Minibinder variants against a DUF4145 domain-containing protein

The target was a DUF4145 domain-containing protein from Enterobacteriaceae.

Target sequence: MFDLTHFRELTLTSHQADRILAIIRSQDDIGIYLRTHLLIEQSLEAWIICASGNRNFFSGFGENINMDFAVKAQLAMNYGMSPELNKFIRKFNNFRNKRSHQIDNSDITSSEIDSLTGLIERGYPDSLVPVRDFRLGVYEGENRVVRFSESSTSLRDKLIMLFAMFSMRVHYEAECLNTSQS

Starting binder sequence: MKLETMVEVIKGILKDIVALLGKPDKPVWFQVIFRDDDGRRYDIFVVLMSDGETYIENVKRLN

Predicted complex (target, then binder):
Amino acid sequence: MFDLTHFRELTLTSHQADRILAIIRSQDDIGIYLRTHLLIEQSLEAWIICASGNRNFFSGFGENINMDFAVKAQLAMNYGMSPELNKFIRKFNNFRNKRSHQIDNSDITSSEIDSLTGLIERGYPDSLVPVRDFRLGVYEGENRVVRFSESSTSLRDKLIMLFAMFSMRVHYEAECLNTSQS
Amino acid sequence: MKLETMVEVIKGILKDIVALLGKPDKPVWFQVIFRDDDGRRYDIFVVLMSDGETYIENVKRLN
């Protein structure tokens, strides 16, 4: 049975911000991709732990023996995560991998945002704010509202909002899975 | 999903957004329309202060 209480404990604690910033301090688009990658991977690991009922699932993994992100994504799907959400995760990983090879320009592209948007929209829950209507506010000098669908909204802010939509969807799916197994 | 659960999820997401933004020195807020299992719609407004404290600015039922 999916351990929803433990999943929320693993994914909703705020201490991770300081840890992630200690690992990746870059303020550029590469930094955003890398920090987003770490947060998604933590969600995948939490899913696998809570679906398997084994809090020690990743014991023994470390410096010399690592499970690849793609394997974690596959395991999460085998443990009940939706194929639609999994396709978003895999596409994100592909875009992040491009930066690891340092072959292409590091900047976030509109094509990447459009691809991720199309994937997160597939089967997106009706209970949650529509992807195109998503809003984020930042108090920087003056109160600024950032809307996903506006052309003036930066690609960086859109990626951050796509992460927020991913997170809401993961928690929605975890609750649905737990309910269906009860 | 219950309203209380969505509020906790939003608080967690906002803290993750701080990590993505590189710990901005200004407050960040997040506003979401949410529909619960009974069809009640809510406008949820959560603020994360630069010192790391979160609080609910507003939860307003829309219908």

Every structure and effect on binding reported here came from computation, not experiment.

Variant 1. Scoring Lys15 to Glu suggested far poorer binding to the target. Lys15, in the binder's helix, had rested against target Ser14, but with glutamate there the binder could not be placed reliably. The negative charge may have been poorly tolerated, although there were no dependable new contacts to show why. The starting design remained the parent sequence.

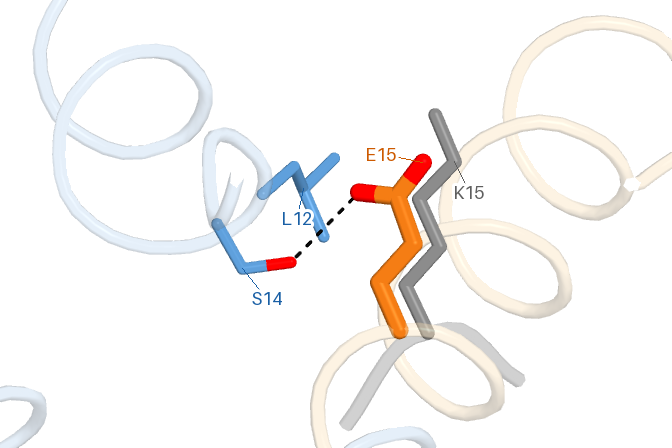
Binder Lys15 to Glu near target Leu12 and Ser14, with the old side chain in gray, the new one in orange and target residues in blue. Here and below, any dashes link polar atoms that lie close in one sampled model; the discussion ignores those that don't recur across predictions.

Variant 2. Phe30 to Ile with Val47 to Lys amounted to a predicted upgrade to binding. In the binder's first strand, Phe30 had touched target Phe134 and Ala164, whereas isoleucine kept only Phe134. In the second strand, Val47 had only grazed target Tyr139, and the longer lysine lay against it. A compact, strand-favoring residue at 30 or the added reach at 47 could have helped, but neither was tested alone. Both mutations entered the parent sequence.

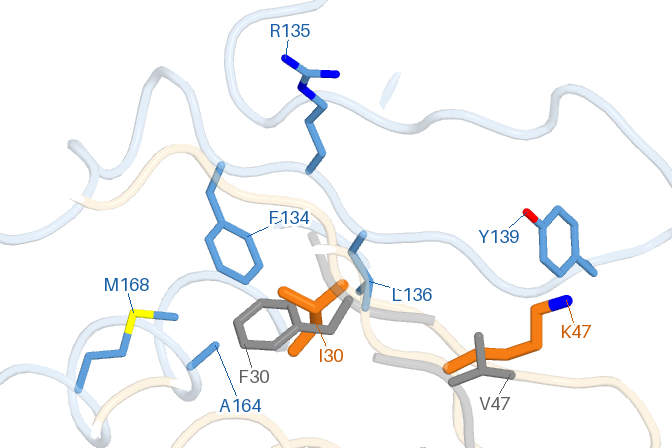
Binder Phe30 to Ile and Val47 to Lys, with target Phe134, Tyr139, Ala164 and Met168.

Variant 3. For Val28 to Leu with Ile30 to Thr, the computed verdict was a roughly equivalent binder. Residue 28, in the first strand, made only glancing contact with target Gly137 and Val138 in either form. Thr30 stayed against target Phe134 and added a hydrogen bond to the backbone of target Arg135. Elsewhere, binder Ile13 lost target Met168, and binder Arg35 lost its backbone hydrogen bond to target Ser127. Gains and losses may have cancelled, and neither mutation was kept.

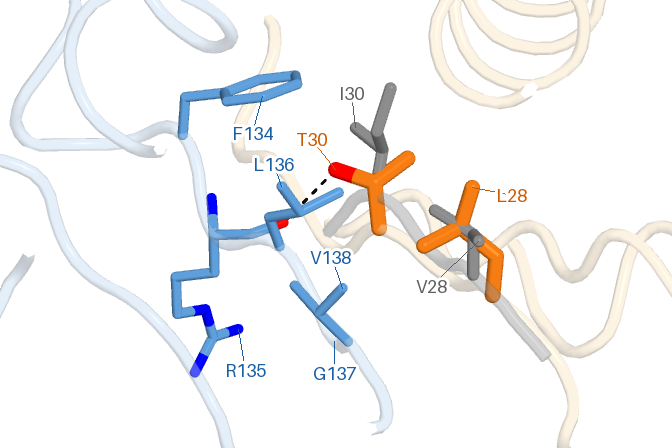
Binder Val28 to Leu and Ile30 to Thr, beside target residues Phe134 through Val138.

Variant 4. Lys15 to Ser in the binder was predicted to be on par with the parent sequence. In that sequence the lysine only brushed target Leu12 and Ala17. Serine sat against target Ser14, and binder Leu21 picked up target Val138. The positive charge therefore seemed dispensable, which suggested that variant 1 had suffered from gaining glutamate more than from losing lysine. Lys15 was retained.

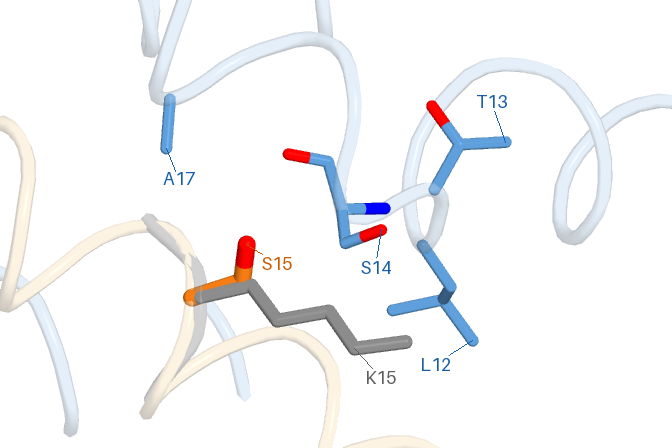
Binder Lys15 to Ser, with target Leu12, Thr13, Ser14 and Ala17.

Variant 5. Once Ile13 to Val was introduced, binding was expected to stay about level with the parent sequence. From the binder's helix, isoleucine had spanned Ala164, Ser167 and Met168 on a target helix. Valine, one carbon smaller, reached only Ala164, while binder Met6 gained a contact with target Leu128. The surrounding hydrophobic packing apparently absorbed this small trim. The mutation was not carried forward.

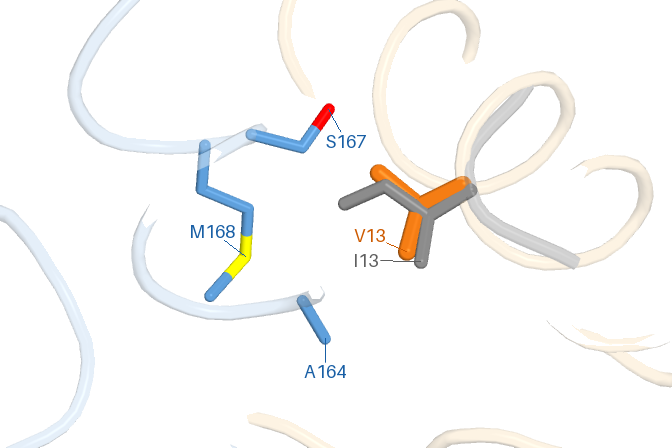
Binder Ile13 to Val, facing target Ala164, Ser167 and Met168.

Variant 6. Modelling Phe45 to Trp suggested essentially unchanged binding. Phe45, in the binder's second strand, had made no consistent contact with the target, and the larger indole reached target Val145. Binder Trp29, however, gave up Val145 and settled against target Val138 and Asn143. The contacts seemed to have been redistributed without net benefit, and the parent sequence stood.

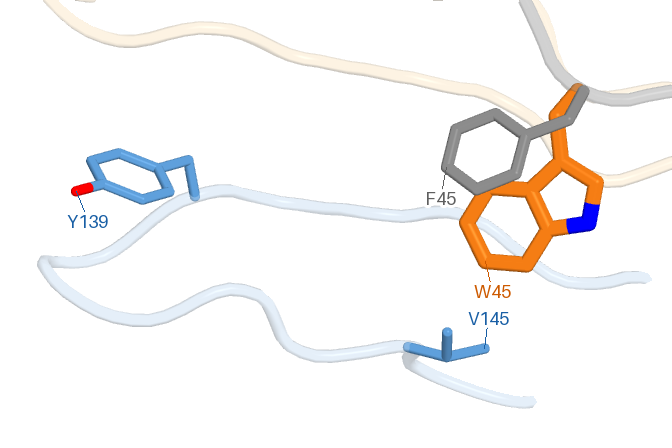
Binder Phe45 to Trp, with target Tyr139 and Val145.

Variant 7. Pro27 to Ala counted as an upgrade to predicted binding. This first-strand position kept its backbone hydrogen bond with target Tyr139, though the proline's packing against that residue went. Binder Asp25 gained contact with target Glu140, while the salt bridge from binder Lys23 to target Asp18 and the backbone bond from binder Arg35 to target Ser127 were lost. These contacts did not account for the gain, but removing proline's ring may have let the strand pair with less strain. Ala27 joined the parent sequence.

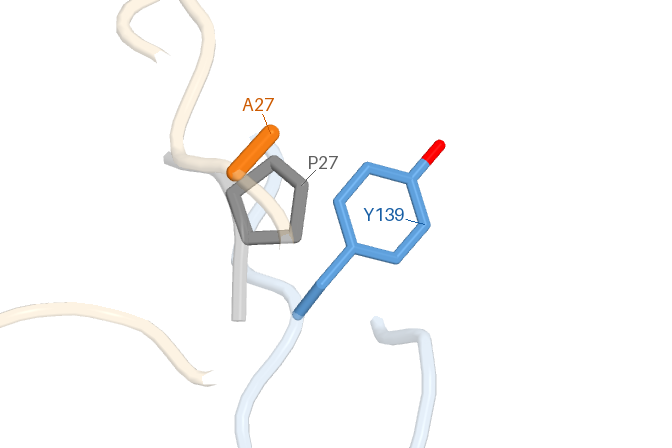
Binder Pro27 to Ala, next to target Tyr139.

Variant 8. For Ile30 to Tyr, the predicted verdict was a severely impaired binder. Tyrosine kept the contact with target Phe134 and extended to target Met168, which binder Val9 no longer touched. Among other shifts, binder Met1 moved from target His171 to Glu175, and binder Ala19 lost target Ile20. A bulky ring with a polar hydroxyl may have fitted this hydrophobic site badly and disturbed the seating of the binder's helix. Ile30 stayed.

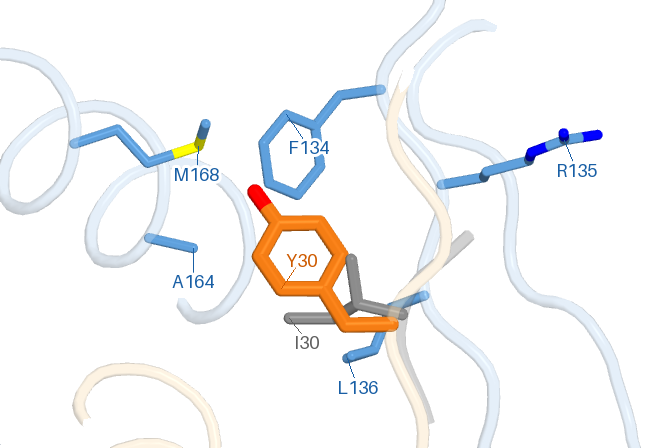
Binder Ile30 to Tyr, among target Phe134, Leu136, Ala164 and Met168.

Variant 9. Ala27 to Gly with Ile30 to Arg was modelled as a much poorer binder than the parent sequence. Gly27 preserved the backbone bond with target Tyr139, and Arg30 still lay against target Phe134. Binder Met1 and Ala19 changed as in variant 8, and binder Asp25 lost target Glu140. Placing a charge among hydrophobic residues was a plausible cost, as was loosening the strand with glycine, but the two could not be separated. Both mutations were dropped.

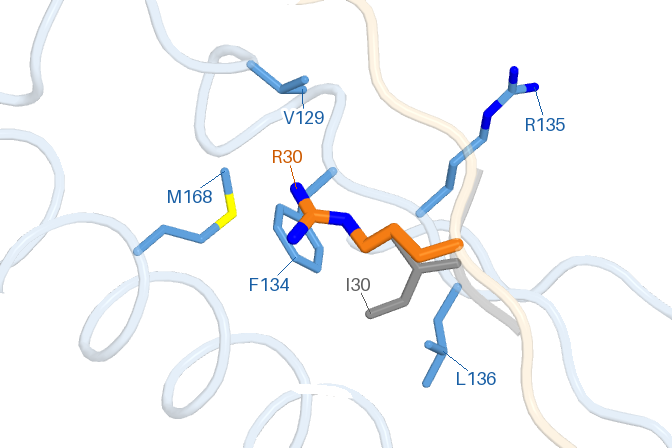
Binder Ile30 to Arg, with target Val129, Phe134, Leu136 and Met168.

Variant 10. With Trp29 to Ser in place, binding was expected to increase relative to the parent sequence. The first-strand tryptophan had lain against target Gly137 and Val145. Serine kept the backbone pairing with Gly137, added a further hydrogen bond to that residue's backbone, and both touched and hydrogen-bonded to target Tyr139. Binder Ile10 and Ile17 gained target Met168 and Leu136, respectively, although binder Ala19, Asp25 and Lys26 lost contacts. A small hydroxyl side chain may have let the strand and helix settle more snugly. Ser29 was carried forward.

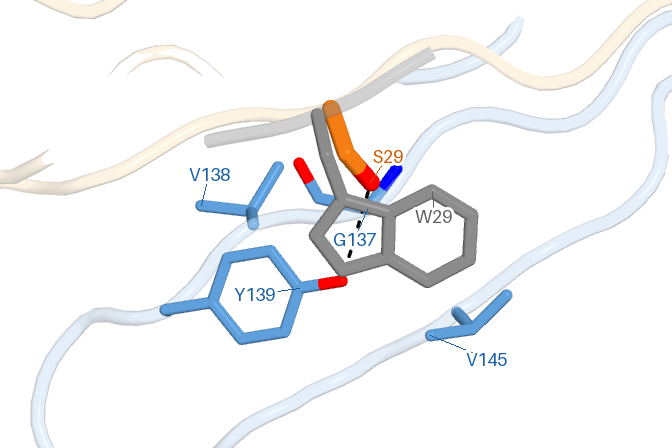
Binder Trp29 to Ser, with target Gly137, Val138, Tyr139 and Val145.

Variant 11. The calculation for Leu20 to Phe suggested poorer binding. Near the end of the binder's helix, leucine had nestled among target Arg35, Thr36, Leu39, Ile160 and Phe163. Phenylalanine kept the backbone hydrogen bond to target Arg35 and reached target Ile32, but gave up packing with target Arg35 and Leu39. The flat ring probably matched this pocket less well than a branched chain did. The parent sequence was unchanged.

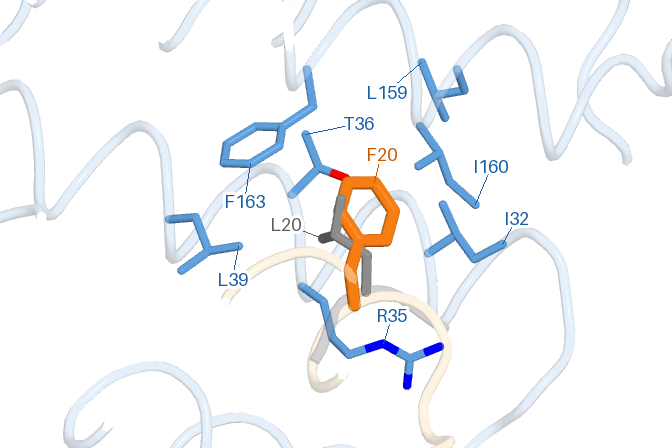
Binder Leu20 to Phe, among target Ile32, Arg35, Thr36, Leu39, Ile160 and Phe163.

Variant 12. Leu20 to Glu with Lys23 to His came out as a downgrade to predicted binding. Glu20 held the backbone bond to target Arg35 but, of leucine's packing partners, retained only Leu39. In the following binder loop, Lys23 had touched target Gln27 and formed a salt bridge with target Glu140; histidine lost the bridge and scarcely reached Gln27. A carboxylate in a largely nonpolar pocket, the missing ion pair, or both could have been responsible. Neither mutation was kept.

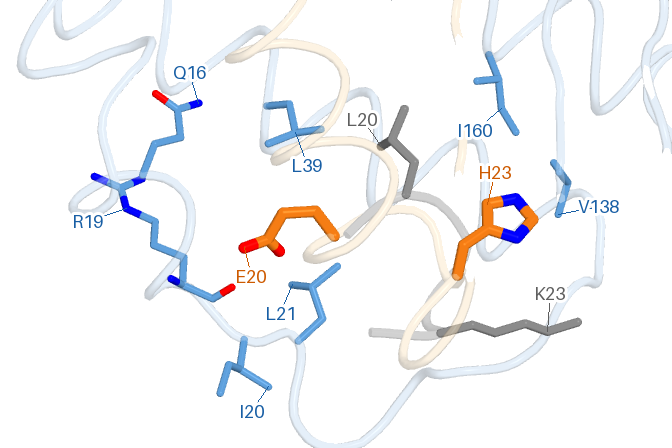
Binder Leu20 to Glu and Lys23 to His, with the old binder laid onto the new pose near target Gln16, Arg19, Ile20, Leu21, Leu39, Val138 and Ile160.

Variant 13. For Val32 to Met, the modelled verdict was a comparable binder. In the first strand, valine had contacted target Val129 and Phe134. Methionine kept Phe134 and exchanged Val129 for target Leu128 and Met168, while binder Val9 and Ile10 both lost Met168. The longer side chain appeared to take over packing that the helix had already supplied. Val32 was retained.

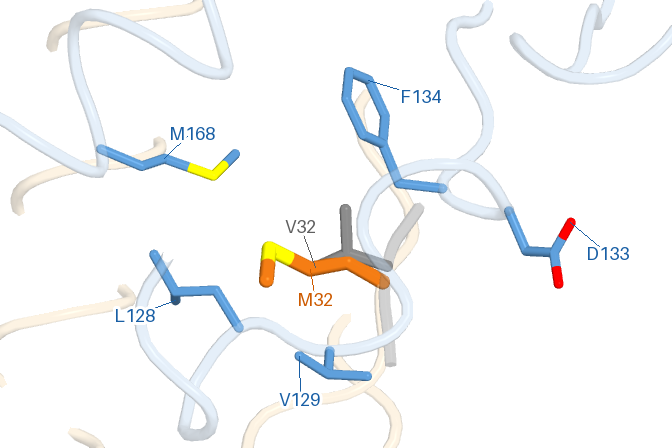
Binder Val32 to Met, with target Leu128, Val129, Phe134 and Met168.

Variant 14. Thr5 to Lys with Gly22 to Ser was predicted to give a poorer binder than the parent sequence. In the helix, Thr5 had hardly reached target Arg8 and Glu175, whereas lysine formed a salt bridge with Glu175. In the loop, Ser22 lost glycine's backbone hydrogen bond to target Gln27 and only skimmed target Asp28 and Arg35. The first strand gained contacts with target Ser127 and Val129, but binder Ile10, Ile17 and Ala19 each lost packing. Glycine may have allowed a turn that seated the helix, though neither mutation was isolated. Both were set aside.

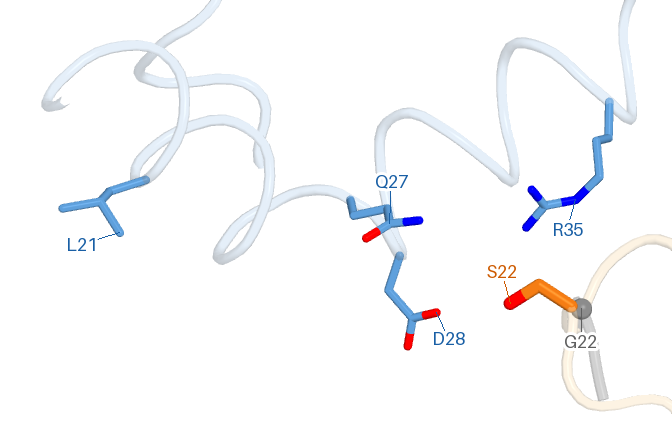
Binder Gly22 to Ser, near target Leu21, Gln27, Asp28 and Arg35.

Variant 15. After Gln31 to Glu, binding was expected to remain about level. Both residues paired with target Arg135 through a backbone hydrogen bond, and the new carboxylate formed no salt bridge with it. This first-strand position seemed to contribute mainly through its backbone. The parent sequence kept Gln31.

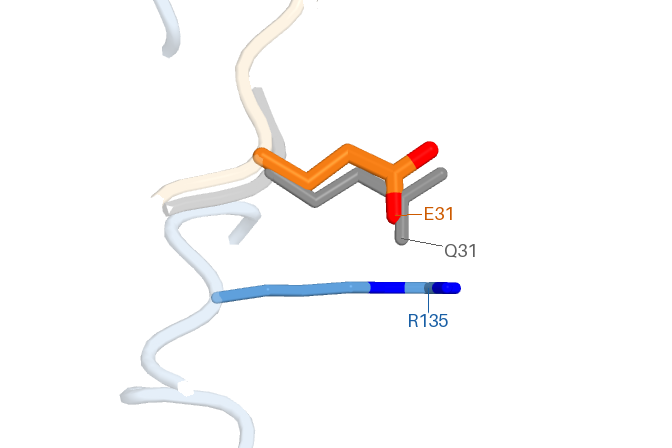
Binder Gln31 to Glu, beside target Arg135.

Variant 16. Scoring Arg35 to Leu in the binder suggested little change in binding. At the far end of the first strand, arginine had made only marginal contact with target Asp126 and Ser127. Leucine rested against Ser127 and formed a backbone hydrogen bond with it, so attachment to this target loop appeared to be worth little. The mutation was not adopted.

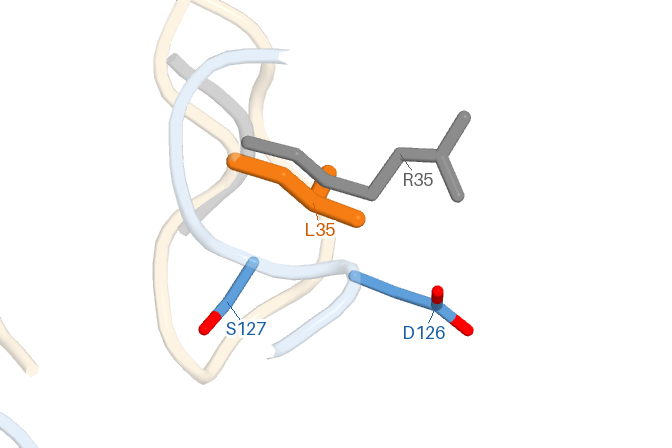
Binder Arg35 to Leu, with target Asp126 and Ser127.

Variant 17. Lys23 to Arg with Arg35 to Gly in the binder amounted to a neutral change in predicted binding. Arg23 preserved the salt bridge with target Glu140, though not the packing on target Gln27, and Gly35 made a backbone hydrogen bond with target Ser127. This was consistent with either basic residue serving at 23 and with the side chain at 35 mattering little. Neither mutation was carried forward.

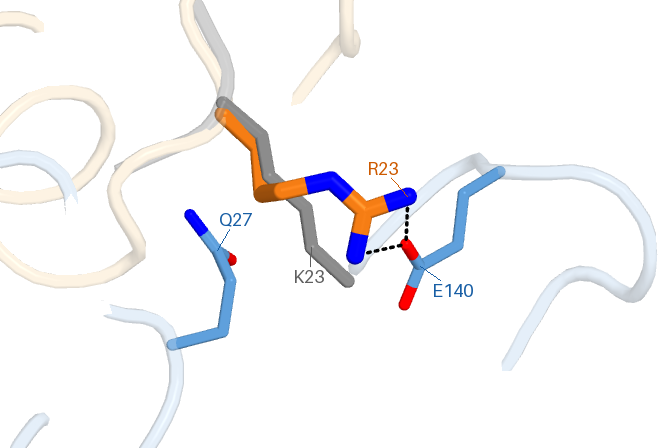
Binder Lys23 to Arg, with target Gln27 and Glu140.

The best design overall was variant 10, which carried Pro27 to Ala, Trp29 to Ser, Phe30 to Ile and Val47 to Lys. It was predicted to bind far better than the starting design, with a confidently modelled interface.

Final binder sequence: MKLETMVEVIKGILKDIVALLGKPDKAVSIQVIFRDDDGRRYDIFVKLMSDGETYIENVKRLN

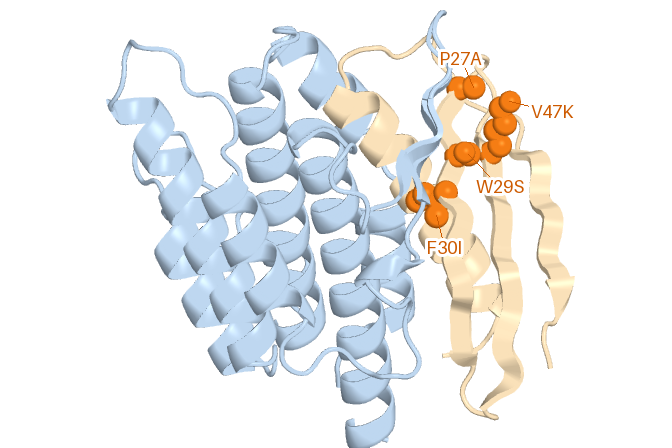
The whole final complex, with the target in pale blue, the binder in pale orange and side chains that differ from the start as orange spheres.

Against this target, the predictions favored a binder that presented a hydrophobic helix face beside a pairing strand. On the helix, binder Val9, Ile10 and Ile13 gathered around target Met168, and binder Ile17 and Leu21 met target Ile160. Binder Leu20 filled the pocket by target Thr36, Leu39 and Phe163, where leucine was preferred to phenylalanine. The favored loop had glycine at 22, bonding to target Gln27, and a basic residue at 23, facing target Glu140.

Along the strand, binder positions 27, 29 and 31 paired by their backbones with target Tyr139, Gly137 and Arg135. The predictions favored alanine over proline at 27, serine over tryptophan at 29, and a compact branched residue at 30 against target Phe134. Binder Lys47 added packing on target Tyr139, although its own contribution was not isolated. Extra contacts from binder positions 32, 35 and 45 brought no clear gain.

The clearest changes to avoid, by these predictions, were glutamate at binder position 15 and tyrosine at 30, followed by phenylalanine at 20. Gly27 with Arg30, Glu20 with His23, and Lys5 with Ser22 were also disfavored in the binder, though each was assessed only as a pair.